# Refining a minibinder against a bacterial DUF721 protein

The target is a bacterial DUF721 domain-containing protein, or possibly one domain of it.

Target sequence: MARSEPKSLESLLPRVLARLAGESGKGHALAPVWEAVVGPHLARHTTPQALHGTTLVVAVTGAQWAQSLESEAASLCEQLNARLGPDTVKSLSFTFQVARR

Starting design: MSEKERRRRRIRELKRELEEEKREREEIKRMIREREERLREVGGGEEGERLKEDIRRLKFKLNLSKITIQMLKQMIEDLEAMQ

The 83-residue binder meets the target with two helices. On the first, E17 forms a salt bridge with target R44, and E20 hydrogen-bonds to target H41. On the second, F60, L64, I67 and M71 form a nonpolar stripe that runs from target L76 past V38 to W65. Every structure here is modelled, and every effect on binding is computed rather than measured.

## 1. F60L + L64F

Binder F60 rests on target S75, L76 and Q79, and binder L64 on target V38. Exchanging their side chains ranks worse. F64 reaches more of the target, including V37, L42 and L69, while L60 loses L76. The ring at 64 may crowd the interface, though either replacement could be responsible.

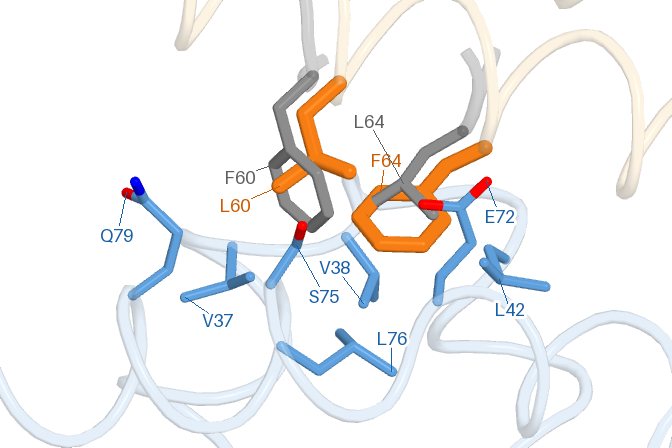
F60L + L64F near target V38, L42 and L76, with old side chains gray, new ones orange and target residues blue. These views use one predicted model apiece and draw its polar contacts as dashes; the discussion ignores those that don't recur across predictions.

## 2. E17M + F60M

Binder E17 pairs with target R44 and hydrogen-bonds to H45, while F60 covers target L76. Two methionines bring a large predicted loss, with no reliable placement of the binder. Methionine cannot supply the glutamate's polar bonds, which may be part of the cost.

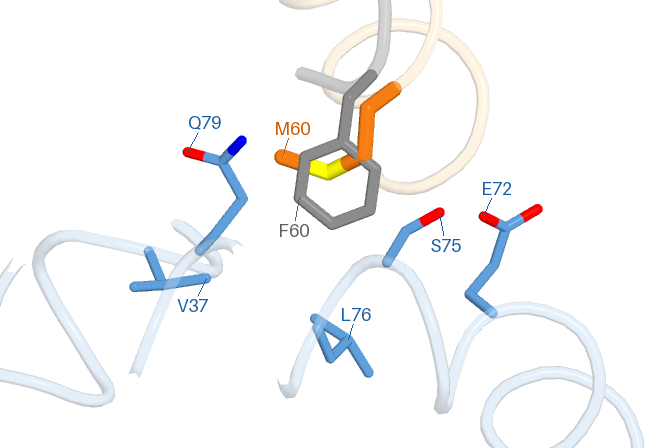
F60M beside target S75, L76 and Q79.

## 3. M71N

Binder M71 lies against target Q64 and W65. Asparagine here ranks better, and the variant becomes the working design. N71 keeps both neighbors and hydrogen-bonds to target S68, while binder T68 gains contact with W65. This partly polar site seems to prefer a polar side chain.

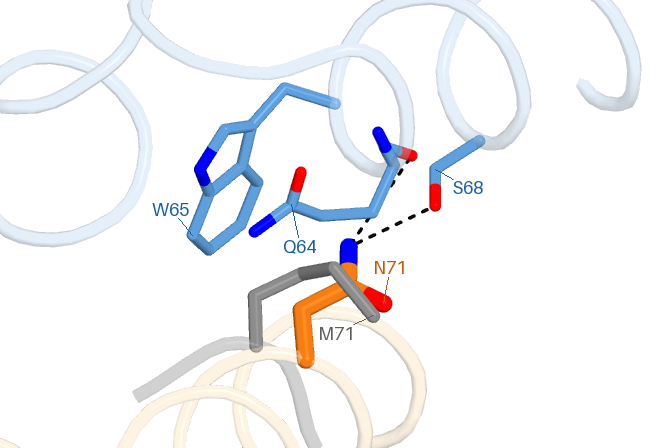
M71N with target Q64, W65 and S68.

## 4. R6D

Binder R6 only grazes target R101. Reversing its charge leaves the ranking essentially unchanged, and R6 stays. The aspartate finds no lasting partner, suggesting a position outside the working interface.

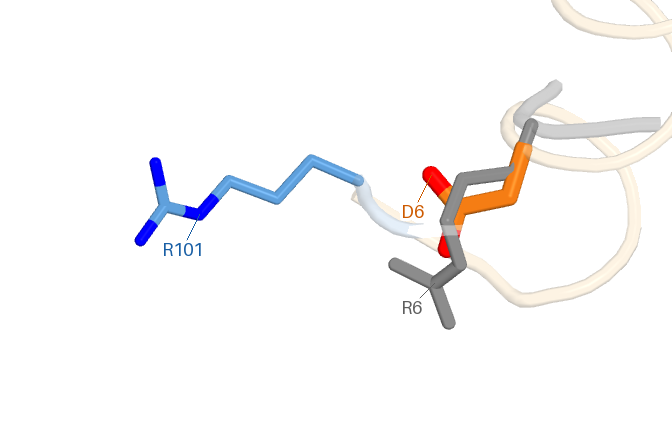
R6D near target R101.

## 5. F60L + N63K

Binder F60 sits on target S75, L76 and Q79, and N63 hydrogen-bonds to target E72. The pair gives a predicted gain and is carried forward. L60 holds the same three contacts, and K63 lies along E72 and forms a salt bridge with it. Charge pairing may help, but neither replacement is isolated. The shared F60L now makes L64F the likelier problem in variant 1.

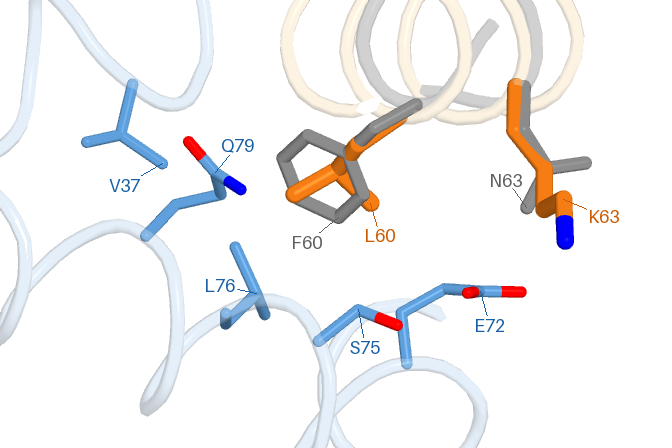
F60L + N63K against target E72, S75, L76 and Q79.

## 6. K61L + T68A

Binder K61 brushes target A36 and V37, and T68 leans on target W65. This variant ranks far worse. L61 contacts target V38 and A68 still meets W65, but binder E20 and E21 lose their hydrogen bonds to target H41. The first helix may have shifted, through either replacement.

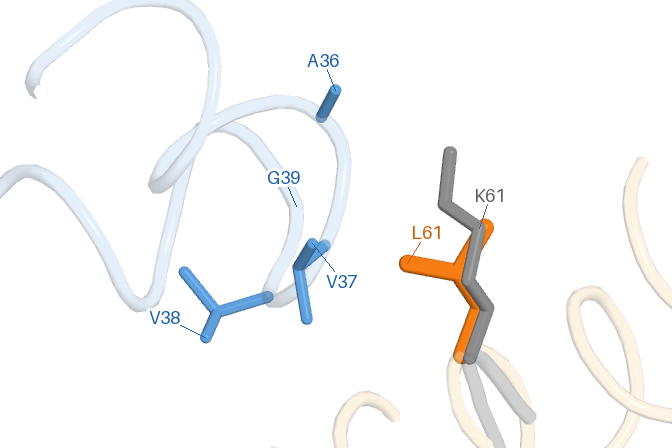
K61L beside target A36, V37, V38 and G39.

## 7. R6D

In the current working design, binder R6 lies near the similarly charged target R101. Aspartate again makes no appreciable difference and is not kept. D6 has no steady contact, so any repulsion it relieves is probably minor.

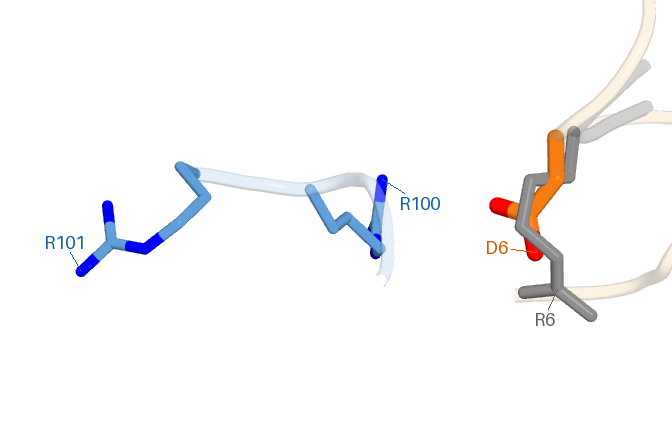
R6D near target R100 and R101.

## 8. E24L + L72Y

Binder E24 has no stable target contact, and L72 touches target W65. The result is a predicted gain, and both replacements join the working design. L24 settles on target P40, while Y72 spans target H41, H45 and W65 and hydrogen-bonds to H45. Binder K61 gains a hydrogen bond to the target's A36 backbone, although the E17–H45 and K63–E72 binder–target bonds lapse. Either leucine on proline or tyrosine among aromatic rings could explain the gain.

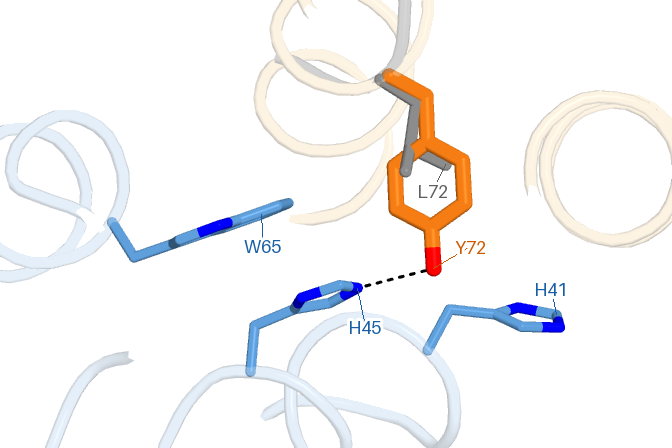
L72Y among target H41, H45 and W65.

## 9. L60N + Y72M

Binder L60 now touches target E72, S75, L76 and Q79, and Y72 bridges the target's two histidines and W65. Replacing both ranks worse. N60 retains only Q79, M72 only W65, and binder L24 leaves target P40. Thinner packing at either site could account for the loss.

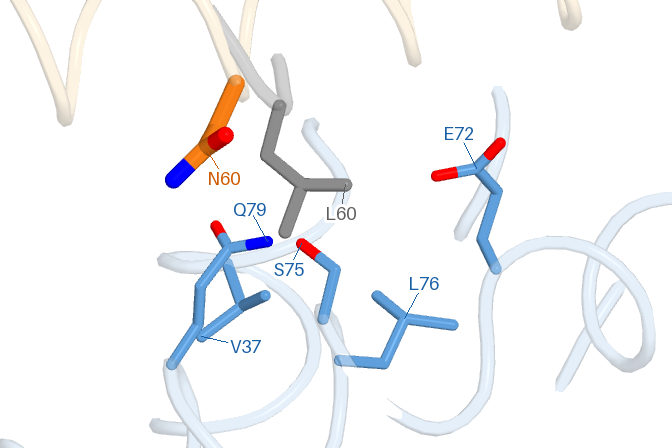
L60N by target E72, S75, L76 and Q79.

## 10. E13Q + N71E

Binder E13 forms a salt bridge with target R101, and N71 hydrogen-bonds to target S68. The variant ranks about level and is set aside. Both bonds disappear, though E71 still lies on target Q64 and W65. Neither bond seems essential, so the gain in variant 3 may owe more to polarity than to that one hydrogen bond.

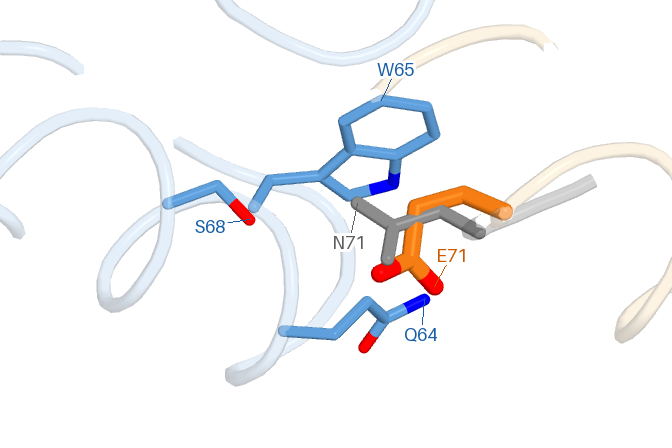
N71E with target Q64, W65 and S68.

## 11. K61H

Binder K61 donates a hydrogen bond to the backbone of target A36. Histidine alone causes a large predicted loss. H61 lies against target G39 and no longer makes that bond. A long, flexible, positive side chain probably suits this spot better than a short ring, and K61L may have hurt variant 6 for a similar reason.

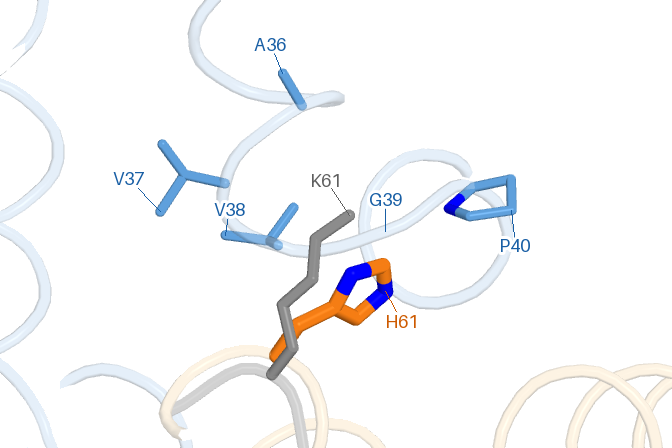
K61H alongside target A36 through P40.

## 12. R56Y + L60F

Binder R56 skims target E78 and Q79, while L60 covers the patch around target L76. The ranking holds steady, and the working design stands. Y56 contacts and hydrogen-bonds to E78, and F60 keeps all four of leucine's partners. Position 60 appears to accept either hydrophobic residue.

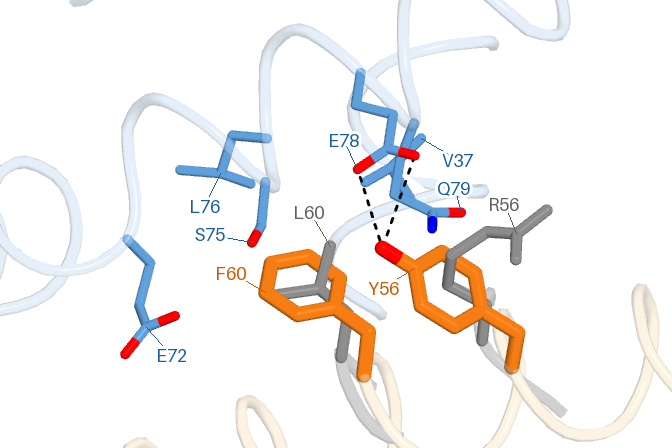
R56Y + L60F near target L76, E78 and Q79.

## 13. R57N

Binder R57 touches target Q79 and sits near the positive target R83. Asparagine yields neither a predicted gain nor a loss, so arginine remains. N57 keeps Q79 and removes the like-charge pairing, which apparently costs little.

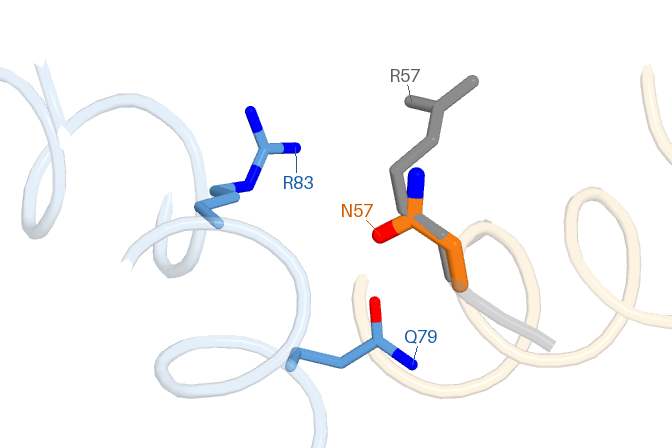
R57N beside target Q79 and R83.

## 14. K63S

Binder K63 lies along target E72, currently without a salt bridge. Serine ranks about the same and is not adopted. S63 hydrogen-bonds to E72, so a positive charge here seems unnecessary in this background.

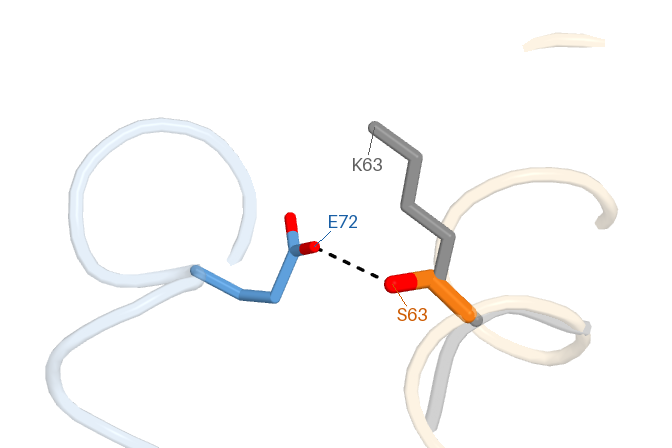
K63S next to target E72.

## 15. L60K + T68Y

Binder L60 covers target L76 and its neighbors, and T68 abuts target W65. The predicted loss is large, and no dependable binding arrangement emerges. A charge on the hydrophobic patch or a bulky ring beside W65 could be to blame, but there are no contacts to check.

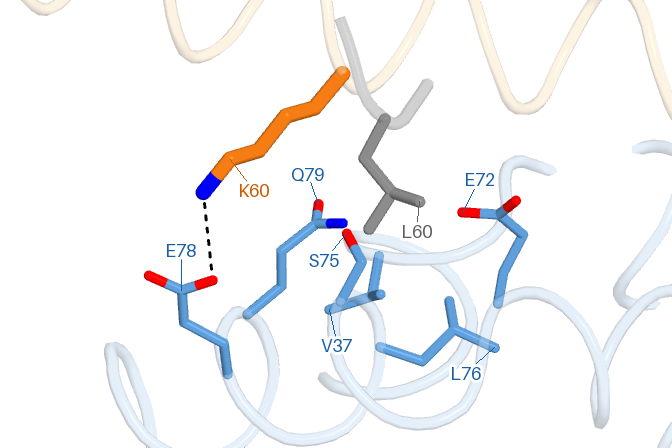
L60K near target E72, S75, L76 and Q79.

## 16. E53P + T68S

Binder E53 makes no regular target contact, while T68 meets target W65. Together the replacements rank worse. P53 also stays clear of the target and S68 keeps W65, but binder E17 stops packing against target H41. Proline may disturb the second helix, or threonine's methyl group may matter; the contacts do not settle it.

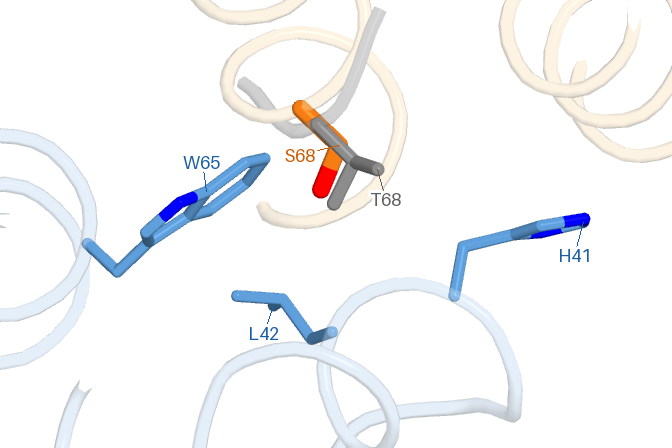
T68S with target H41, L42 and W65.

## 17. L60S + Y72S

Binder L60 and Y72 each contact several target residues, around L76 and W65 respectively. Shrinking both to serine produces a predicted loss. Each serine makes only glancing contact, and binder L24 again leaves target P40. As in variant 9, lost packing is the likely cost.

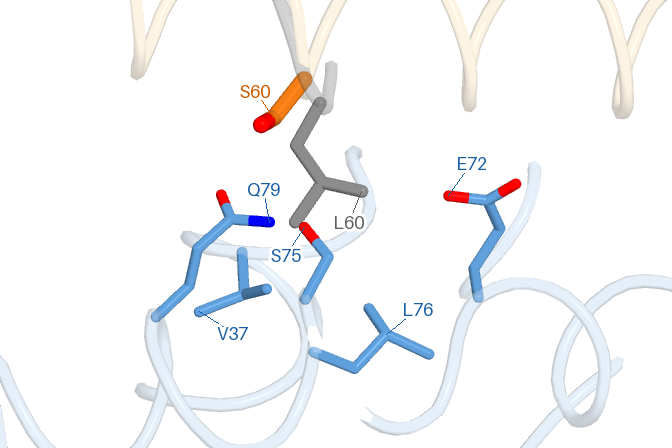
L60S by target S75, L76 and Q79.

## 18. R16W + Y72N

Binder R16 sits near the like charge of target R44, and Y72 contacts target H41, H45 and W65. The ranking barely moves, and neither replacement is kept. W16 hardly reaches R44, N72 only skims H45 and W65, and binder E17 regains its hydrogen bond to H45. Unless W16 compensates, the tyrosine is dispensable, pointing to position 60 as the likelier cause of the losses in variants 9 and 17.

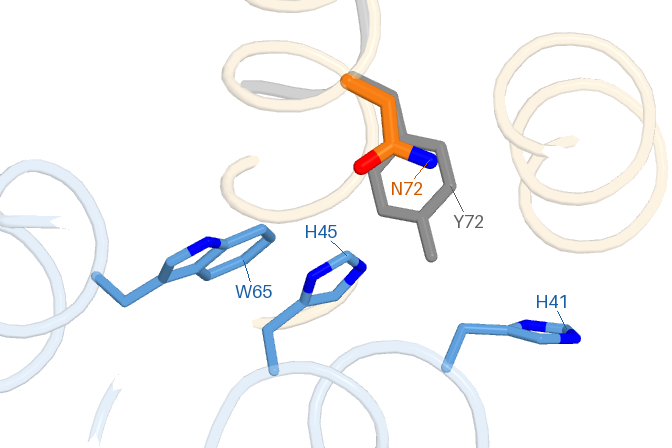
Y72N among target H41, H45 and W65.

## The final design

The best design is variant 8, carrying E24L + F60L + N63K + M71N + L72Y. It ranks far better than the start, and its interface is predicted with confidence.

Final sequence: MSEKERRRRRIRELKRELEEEKRLREEIKRMIREREERLREVGGGEEGERLKEDIRRLKLKLKLSKITIQNYKQMIEDLEAMQ

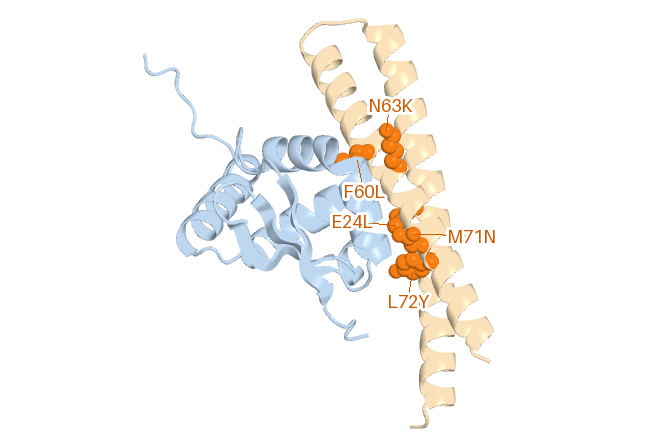
The final complex, with the target pale blue, the binder pale orange and side chains that differ from the start as orange spheres.

## What this target wants

The predictions favor a second helix with leucine or phenylalanine at binder position 60, over target L76, and leucine at 64, against target V38 and L42. The clearest single-position evidence supports lysine at 61, reaching the target's A36 backbone, and asparagine over methionine at 71, beside target S68. Position 63 accepts lysine or serine facing target E72.

On the first helix, the favored design keeps binder E17, E20 and E21 around target H41 and R44. Binder L24 on target P40 and Y72 among the target's rings help as a pair, though tyrosine may be replaceable. Binder positions 6 and 57 look permissive.

The predictions argue against histidine at binder position 61. From combined replacements only, they also discourage polar or charged residues at 60, phenylalanine at 64, leucine at 61, methionines at 17 and 60, proline within the second helix, and replacing T68.